# Varying a nanobody against Leucobacter chorismate mutase

The target was chorismate mutase from Leucobacter: MNDPKTATLHDVRAAIDALDGQIVELIANRQRWVEAAGALKSDEQAVRAPDRVEQVISKVRGLAVERGASPEVVEAAYRALVAAFIEHELAVHSDAVQAGDARLAIRPALGPDEYPALVDIWRSAVRATHDFLAEGDFARIEGNLAAAYFPAVTLVVAERGGVAVGFAGVAEGGLEMLFVDDSARGTGVGSALLAHAIERLGVTRVDVNEQNPGAHGFYVSRGFEEVGRSELDGDGQPYPILHLALAAR

The starting nanobody, numbered sequentially like the target, was: EVQLVESGGGVVQPGRSLRLSCAASGFTFSDYSMHWVRQAPGKGLEWIGNIGKRGSTRYNPSLKSLVTISRDDSTNTLYLQMNSLRAEDTAIYYCARLGSLFELFGAPYWGKGTLVTVSS

Here is the predicted structure of the unmutated complex.
């Protein structure tokens, strides 16, 4: 009877080696499905899926308890595994996006005559992602975009097929605005605008609300790091601001 | 509470210079980009320029040889220097504090305005 309590060290190592073979086979099978998922997803946020990651961790901890494994060991292994597959899936997703449209171009804004189109992009982006914004606040901000916000920054526009689909605004090395039309989300426009802002416009800083972890994650994944925090926003309200800076190289 | 109070307006002859001030209170002035905007009678708002929290300035290209914006963070005061004034510069001049638009929106604040009349 070959029981771990009576096995030699050689026998134990052989049993572990056999189990490792099975584990690697299951990882390879999981990879094929992750690659298929990456090819089907419409944006980077769907690929990163932070809520889905926590659902997976909760499930595998439950399975660990059920099967007599340490939930802490299983969680640690799965967090590493999922992180590796997210990066693999992002590579597959990026290849699919690149193959879909080679004509994305980033250019300076054309001036005040273009501002209505940029307001339309802002409206599309904010309506899709900021349902919590009160209608009065929405209308007030919209009314000031062309008159004050746009003239105060260096604007660049992302264009596809002759149509503006996103824009970014830069002042004093800070990214002051970045918006992508809802119809173009998940097609690499935001990442292209940020890369352009860093490389061509000298962006090194961005501020984000601490209560917006999605935006924080977007910038951290692209080389920004937290360098400060203000407990109150500029109106003195208790809405903390994280100050991010591009990591030195 | 945020307050912006412009002063220095009045009647001035063509070709003269005028300096406007905007006294700010109720917020950390040095943390904000500050703007000058004007509205001539019967016209829409016209952005004049701004000065960023790090001191860089940007001007409306049609006005940039005629105006200079400065700030004194120790007195929480924004300035607009206007030179070679013309009748078409007759307007109400506003200072404004604008918040960042990225991810969350700050509330814009406008002063009450100060009237400048350029007339002989």
């Amino acid at each position: 009877m070959n029981d771990p309590k009576t096995a030699t060290l050689h026998d134990v190592r052989a049993a572990i080696d056999a189990l490792d073979g099975q584990i690697v086979e299951l990882i390879a099978n999981r990879q094929r499905w992750v690659e298929a998922a990456g090819a089907l997803k419409s944006d980077e946020q769907a690929v990163r899926a932070p809520d889905r990651v926590e659902q997976v961790i909760s499930k595998v901890r439950g399975l660990a308890v059920e099967r007599g494994a340490s939930p802490e060991v299983v969680e640690a292994a799965y967090r590493a595994l999922v992180a590796a597959f997210i990066e693999h899936e992002l590579a597959v997703h990026s290849d699919a996006v690149q193959a879909g449209d080679a004509r994305l171009a980033i250019r300076p804004a054309l001036g005040p005559d273009e501002y209505p189109a940029l307001v339309d992009i802002w409206r599309s982006a904010v309506r899709a992602t900021h349902d919590f914004l009160a209608e009065g606040d929405f209308a007030r901000i919209e009314g000031n975009l062309a008159a004050a916000y746009f003239p105060a920054v260096t604007l660049v526009v992302a264009e596809r097929g002759g149509v503006a689909v996103g824009f970014a605004g830069v002042a004093e090395g800070g990214l002051e605005m970045l918006f992508v039309d809802d119809s173009a989300r998940g097609t690499g426009v935001g990442s292209a605008l940020l890369a352009h802002a860093i490389e061509r416009l000298g962006v090194t800083r961005v501020d984000v609300n601490e209560q917006n972890p999605g935006a924080h994650g977007f910038y951290v994944s692209r080389g920004f790091e937290e360098v400060g925090r203000s407990e109150l926003d500029g109106d003195g309200q208790p809405y903390p601001i994280l100050h991010l800076a591009l990591a030195a190289r | 509470e945020v307050q912006l109070v412009e002063s220095g307006g009045g009647v001035v002859q063509p070709g003269r210079s005028l300096r406007l001030s905007c006294a700010a209170s109720g917020f950390t002035f040095s943390d904000y980009s500050m703007h000058w905007v004007r509205q001539a009678p019967g016209k829409g708002l016209e952005w004049i320029g701004n000065i960023g929290k790090r001191g860089s300035t940007r001007y409306n290209p049609s006005l940039k040889s005629l105006v200079t914006i400065s700030r004194d963070d120790s007195t929480n005061t924004l300035y607009l220097q206007m030179n070679s004034l013309r009748a078409e510069d007759t307007a109400i001049y506003y200072c404004a504090r604008l918040g960042s638009l990225f991810e969350l929106f700050g509330a814009p604040y406008w002063g009450k305005g100060t009237l400048v009349t350029v007339s002989s």

All structures and outcomes below were predicted by computation, and none has been checked in the laboratory.

## 1. Arg54Asn + Ser56Trp

Predicted binding by the Arg54Asn + Ser56Trp mutant trailed that of the starting design. These substitutions removed a positive charge from the nanobody's second binding loop, CDR2, and replaced a small hydroxyl side chain with a bulky aromatic one. Neither design could be placed reliably on the target, so contacts could not explain the difference. The starting sequence was kept.

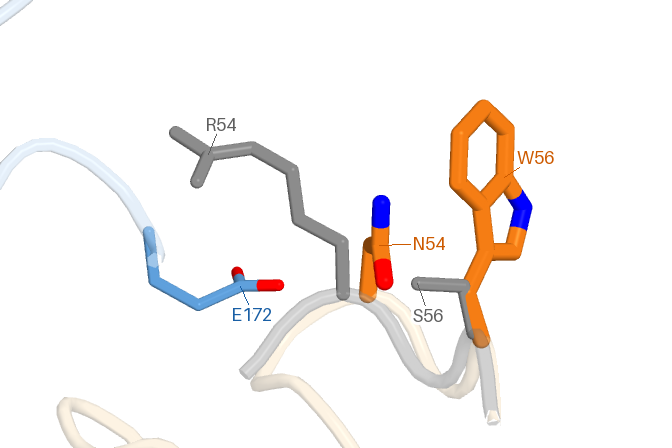
Arg54Asn + Ser56Trp near target Glu172, with the old binder laid onto the new pose, old side chains in gray, new ones in orange and target residues in blue. Only one of the repeated predictions is pictured each time, with dashes for its possible hydrogen bonds; only those that persist from model to model count as bonds in the text.

## 2. Pro108Glu

With Pro108Glu, in CDR3, modelled binding improved over the starting design, and the nanobody now had a well-defined position on the target. The glutamate formed a salt bridge with target Arg140, hydrogen-bonded to target Asn144 and Tyr149, and rested against that tyrosine. A carboxylate probably suited this cluster of positive charge and hydrogen-bond donors in a way proline could not. The substitution was carried forward.

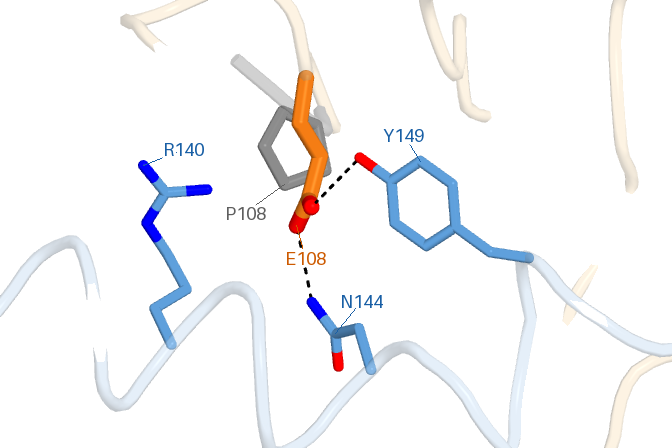
Pro108Glu with target Arg140, Asn144 and Tyr149.

## 3. Asn50Gly + Arg58Lys

Against the best design so far, Asn50Gly + Arg58Lys raised predicted affinity. In CDR2, Asn50 had only grazed target Ala152, and glycine made no lasting contact. Arg58 had leaned on target Ala152 and Val153 and hydrogen-bonded to Thr154, whereas lysine bonded to the backbone of target Pro151. Framework Trp110 also gained contact with target Ala148.

The smaller side chains may have let the nanobody settle more comfortably, though neither could be credited alone. Both were carried forward.

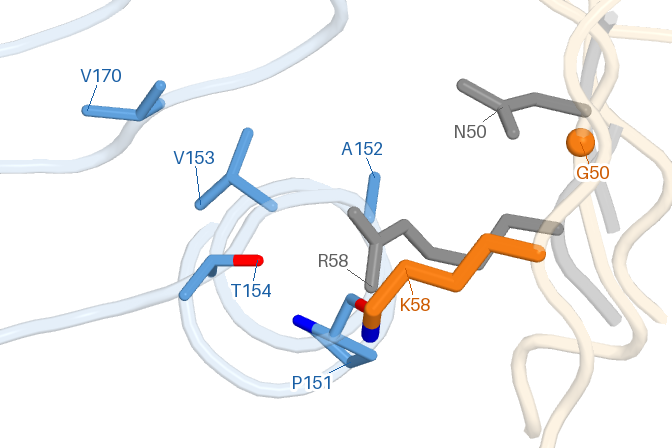
Asn50Gly + Arg58Lys with target Pro151, Ala152, Val153 and Thr154.

## 4. Leu101Thr + Gly106Leu

The Leu101Thr + Gly106Leu mutant was predicted to bind far less strongly than the best design so far. In CDR3, Leu101 had nestled among target Leu145, Tyr149, Met177 and Phe179, its backbone hydrogen-bonded to that of target Glu176. Gly106 had brushed target Gly234 and Asp235.

The mutant had no dependable placement. Threonine may have been too small and polar for the hydrophobic site, or the new leucine may have crowded the loop.

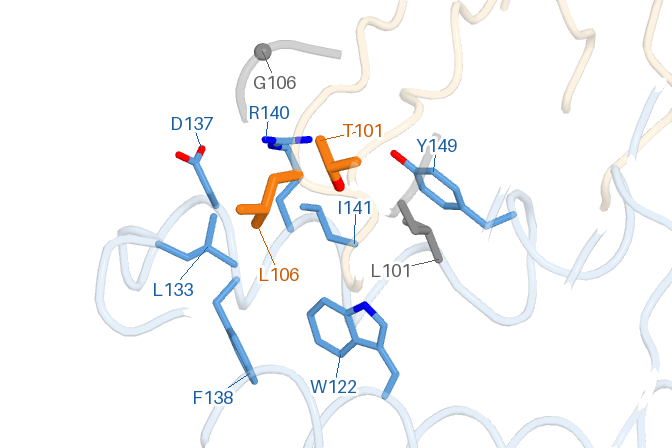
Leu101Thr + Gly106Leu laid onto the earlier design's pose, with target residues including Trp122, Leu133, Ile141 and Tyr149.

## 5. Tyr32Asn + Gly52Ala

Tyr32Asn + Gly52Ala brought a large loss of predicted affinity relative to the best design so far. Tyr32 in CDR1 had made only light contact with target Gly234, as had Gly52 in CDR2 with target Glu172, yet the mutant's position on the target became uncertain. Such faint contacts did not explain the loss. A change in loop shape or a lack of room for alanine's methyl group might have contributed.

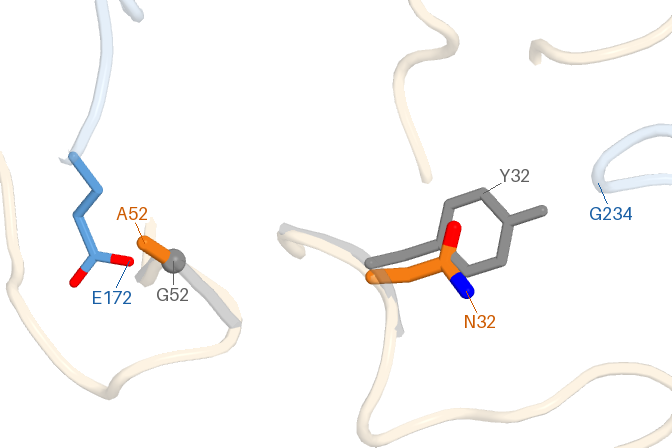
Tyr32Asn + Gly52Ala with target Glu172 and Gly234.

## 6. Tyr32Arg

Computed binding by the Tyr32Arg mutant fell short of the best design so far. The arginine skimmed target Gly234 and Asp235 without forming a salt bridge, while nanobody Tyr109 lost its hydrogen bond and packing with that aspartate. The cost may therefore have been indirect: a positive charge near an acid offers little if it unsettles an existing partner.

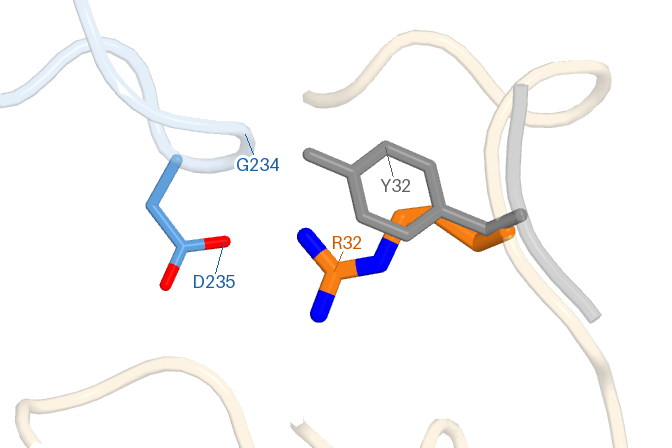
Tyr32Arg beside target Gly234 and Asp235.

## 7. Leu104Met

With Leu104Met, predicted binding held steady against the best design so far. This CDR3 leucine had rested on target His130. Methionine instead made glancing contacts with target Val126, Leu133 and Ile141, and nanobody Phe105 gained packing against Leu133. One set of modest contacts seemed to replace another, and leucine was retained.

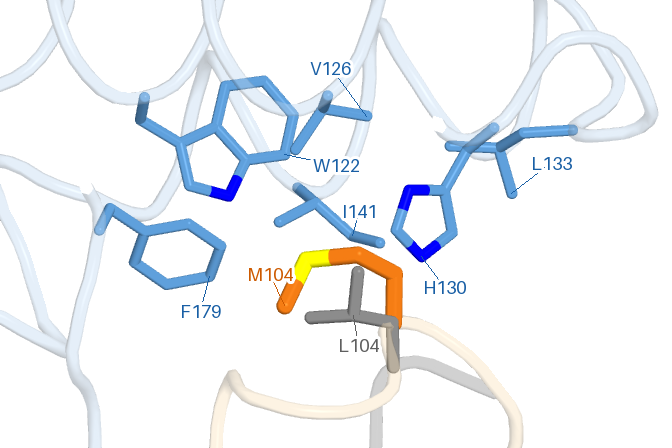
Leu104Met with target Val126, His130, Leu133 and Ile141.

## 8. Glu108Thr

Compared with the best design so far, Glu108Thr sharply lowered expected affinity. Threonine kept a hydrogen bond to target Tyr149 but lost the salt bridge to Arg140, the bond to Asn144 and the accompanying packing. The backbone of nanobody Gly55 also lost its hydrogen bond to target Glu172. Polarity alone appeared insufficient at position 108, where glutamate supplied both reach and charge.

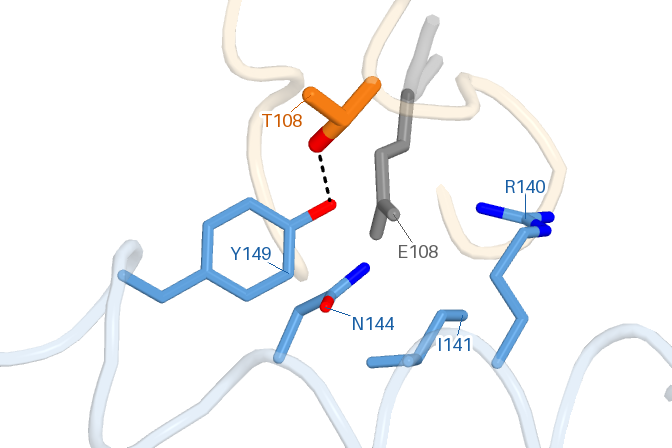
Glu108Thr with target Arg140, Asn144 and Tyr149.

## 9. Leu98Phe + Glu103Ala

The Leu98Phe + Glu103Ala mutant was modelled as binding less strongly than the best design so far. In CDR3, phenylalanine met target Ala148 and Tyr149 as leucine had, while alanine gave up glutamate's packing against target Ile241 and only grazed Asn209.

Nanobody Arg54 and Gly55 lost contacts with target Glu172, and nanobody Ser100 lost its hydrogen bond to the backbone of target Glu176. Together, the substitutions may have shifted both loops.

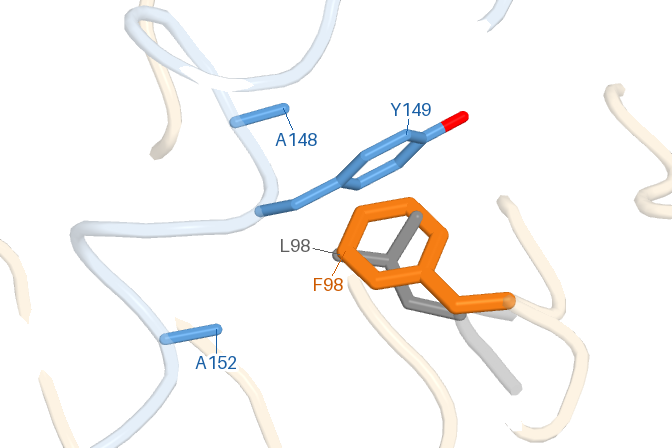
Leu98Phe with target Ala148, Tyr149 and Ala152.

## 10. Leu101Tyr

Leu101Tyr led to a large predicted drop in affinity from the best design so far. Tyrosine lay against target Ile141 and Tyr149 but lacked leucine's contacts with Leu145, Met177 and Phe179 and its backbone bond to Glu176. On either side, nanobody Ser100 lost its bond to target Glu176, and nanobody Phe102 left target Leu178. The larger, hydroxyl-bearing ring probably fitted poorly and disturbed the loop's alignment with the target strand.

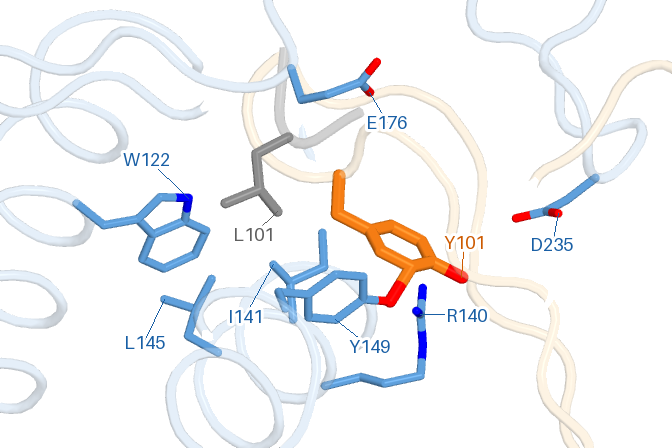
Leu101Tyr with target Ile141, Leu145, Tyr149 and Glu176.

## 11. Leu101Arg + Leu104Met

Predicted binding by the Leu101Arg + Leu104Met mutant lagged far behind the best design so far. Arginine preserved the backbone bond to target Glu176 and contact with Met177 and Phe179, but lost Leu145 and Tyr149. Met104 scarcely reached target His130, and nanobody Gly55, Ser100 and Phe102 also lost contacts. Since Leu104Met alone had been neutral, the likelier cause was arginine's charge in a hydrophobic site.

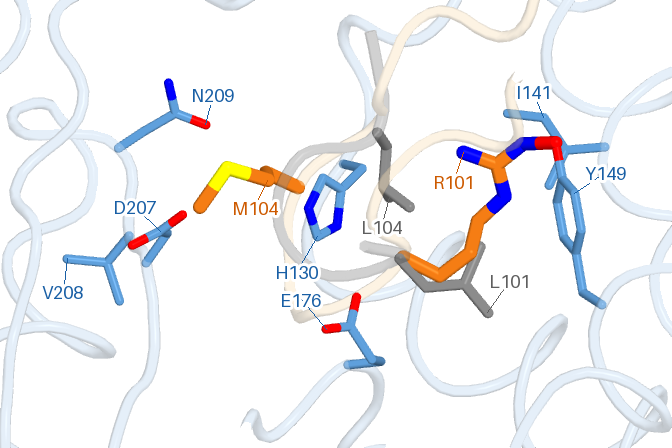
Leu101Arg + Leu104Met with target residues including His130, Tyr149 and Glu176.

## 12. Lys58Asp + Glu103Asn

With Lys58Asp + Glu103Asn, computed binding deteriorated greatly versus the best design so far, and no reliable bound arrangement emerged. Lys58 had donated a hydrogen bond to the backbone of target Pro151, which an aspartate side chain would not normally do. Glu103 had lain against target Ile241, and asparagine has less reach. Either substitution, or both, could have been responsible.

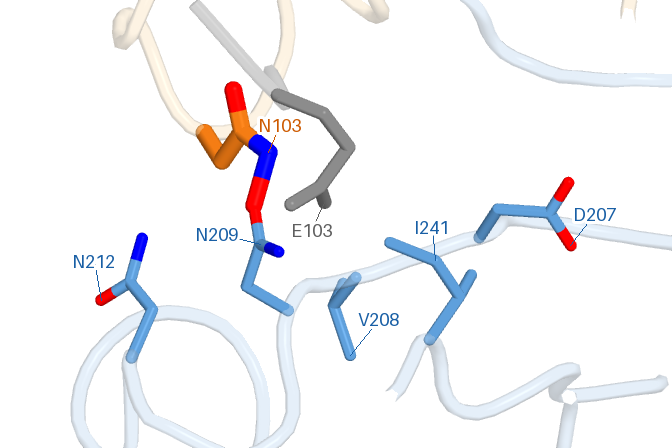
Glu103Asn with target Asp207, Asn209 and Ile241.

## 13. Phe102Leu

Relative to the best design so far, Phe102Leu increased predicted affinity. In CDR3, leucine kept phenylalanine's contacts with target strand residues Leu175, Glu176 and Met177, but not Leu178 or Val206. Nanobody Leu104 gained a backbone hydrogen bond to target Asn209, although Leu101 lost target Leu145 and Glu103 approached the like-charged target Asp207.

These mixed changes did not clearly explain the gain, but a smaller side chain may have eased the loop's fit. The substitution was carried forward.

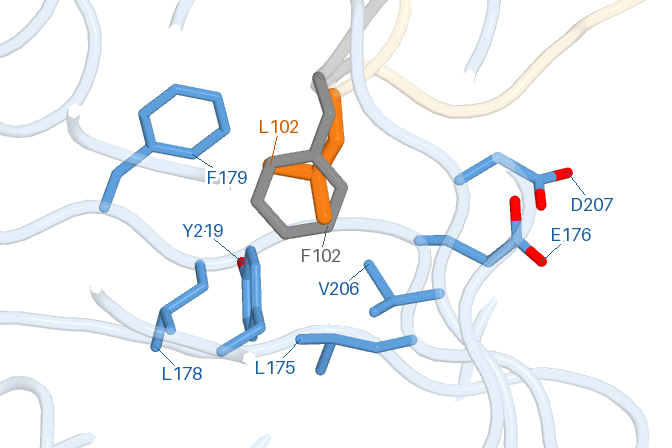
Phe102Leu with target Leu175, Glu176, Leu178 and Val206.

## 14. Leu98Met + Glu108Ser

The Leu98Met + Glu108Ser mutant was expected to bind much more weakly than the best design so far. Methionine kept contact with target Ala148 but lost Tyr149, while serine retained only a hydrogen bond to that tyrosine. Nanobody Trp47, Arg54 and Gly55 lost contacts, and Lys53 drew near the similarly positive target Arg205. Losing the links to target Arg140 and Asn144 echoed Glu108Thr, though methionine's share could not be separated.

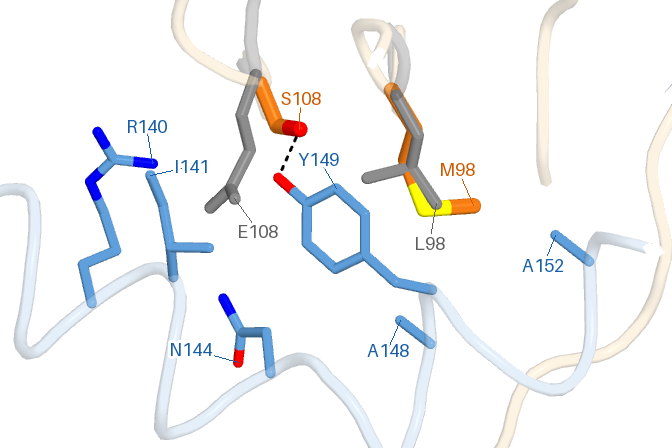
Leu98Met + Glu108Ser with target Arg140, Asn144, Ala148 and Tyr149.

## 15. Leu98Phe + Glu103Ala with Leu102

Leu98Phe + Glu103Ala, now made in the best design so far with Leu102 present, again gave a predicted affinity loss. Phenylalanine added contact with target Ala152. Alanine removed the like-charge pairing with target Asp207, sat against Asp207 and Ile241, and bonded through its backbone to target Asn209. Nanobody Trp47 and Phe105 gained contacts too.

In CDR2, however, Lys53 and Arg54 lost their backbone bonds to target Glu172, and Lys53 approached target Arg205. Those costs may have outweighed the gains.

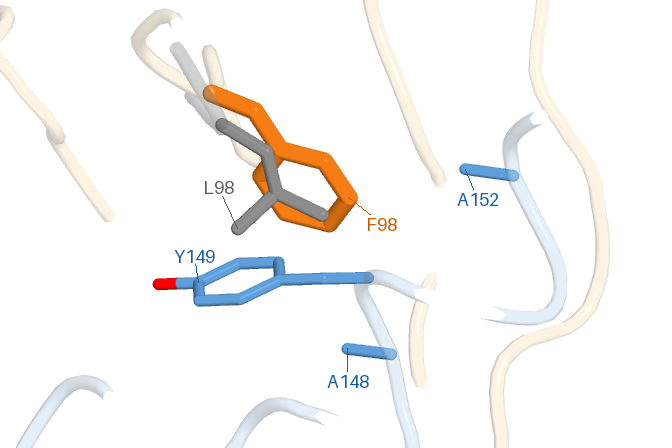
Leu98Phe beside target Ala148, Tyr149 and Ala152.

## 16. Phe105Arg

Modelled binding by the Phe105Arg mutant resembled that of the best design so far. This CDR3 phenylalanine had lain against target Phe132 and Tyr239. Arginine kept the tyrosine contact and formed salt bridges with target Asp233 and Asp235, while nanobody Glu108 gained packing with target Asn144. The charge pairing may have just offset the lost aromatic contact and the cost of shedding water. Phenylalanine was retained.

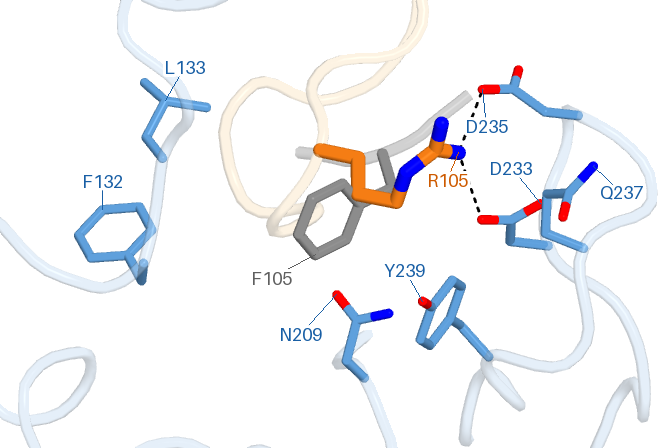
Phe105Arg with target Phe132, Asp233, Asp235 and Tyr239.

## 17. Gly52Arg

With Gly52Arg, predicted binding fell far below that of the best design so far. Where glycine had merely brushed target Glu172, arginine pressed against Ala171 and Glu172 and formed a salt bridge with Glu176. Yet nanobody Lys53 and Arg54 lost their backbone bonds to target Glu172, and Arg54 lost its packing there. Making room for a side chain probably displaced CDR2, at a cost the salt bridge could not repay.

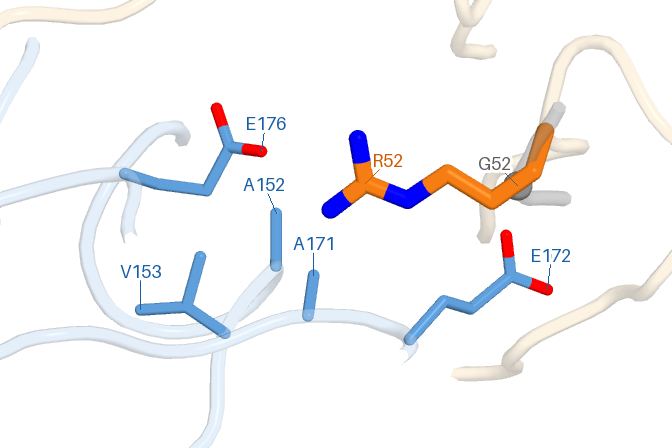
Gly52Arg with target Ala171, Glu172 and Glu176.

## What the predictions favored

The best design overall was mutant 13, carrying Asn50Gly + Arg58Lys + Phe102Leu + Pro108Glu. It had a confidently modelled interface and was predicted to bind far better than the start.

Its sequence was: EVQLVESGGGVVQPGRSLRLSCAASGFTFSDYSMHWVRQAPGKGLEWIGGIGKRGSTKYNPSLKSLVTISRDDSTNTLYLQMNSLRAEDTAIYYCARLGSLLELFGAEYWGKGTLVTVSS

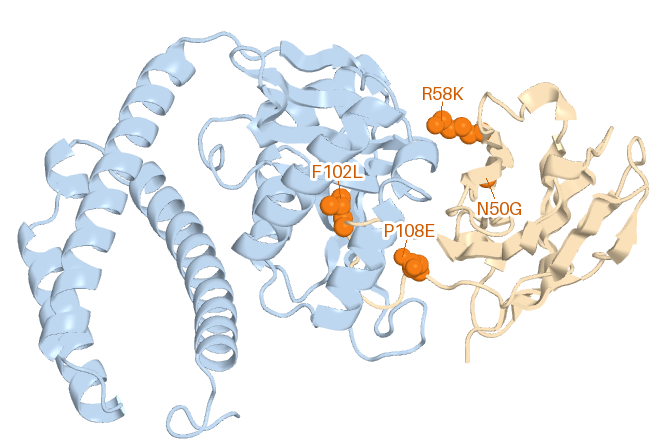
The whole final complex, with the target in pale blue, the binder in pale orange and side chains that differ from the start as orange spheres.

CDR3 carried much of the interface. The predictions favored glutamate at 108, long and charged enough to engage the target's helical Arg140, Asn144 and Tyr149. They favored leucine at 101, against target Tyr149, Met177 and Phe179, and leucine over phenylalanine at 102, along the target strand. Position 104 tolerated leucine or methionine, and 105 tolerated phenylalanine or arginine.

In CDR2, they favored glycine at 52, with the backbone of residues 53 to 56 hydrogen-bonding to target Glu172, and Gly50 paired with a Lys58 that bonded to the target backbone. Nanobody Arg97 added a salt bridge to target Asp235, and framework Leu45, Trp47 and Trp110 covered the patch around target Ala148, although these positions were never varied.

The predictions argued against short polar residues at 108, bulky or charged ones at 101, arginine at 32 or 52, and the Leu98Phe + Glu103Ala pair. New contacts did not pay off when they came with a looser hold on target Glu172 or the backbone of Glu176.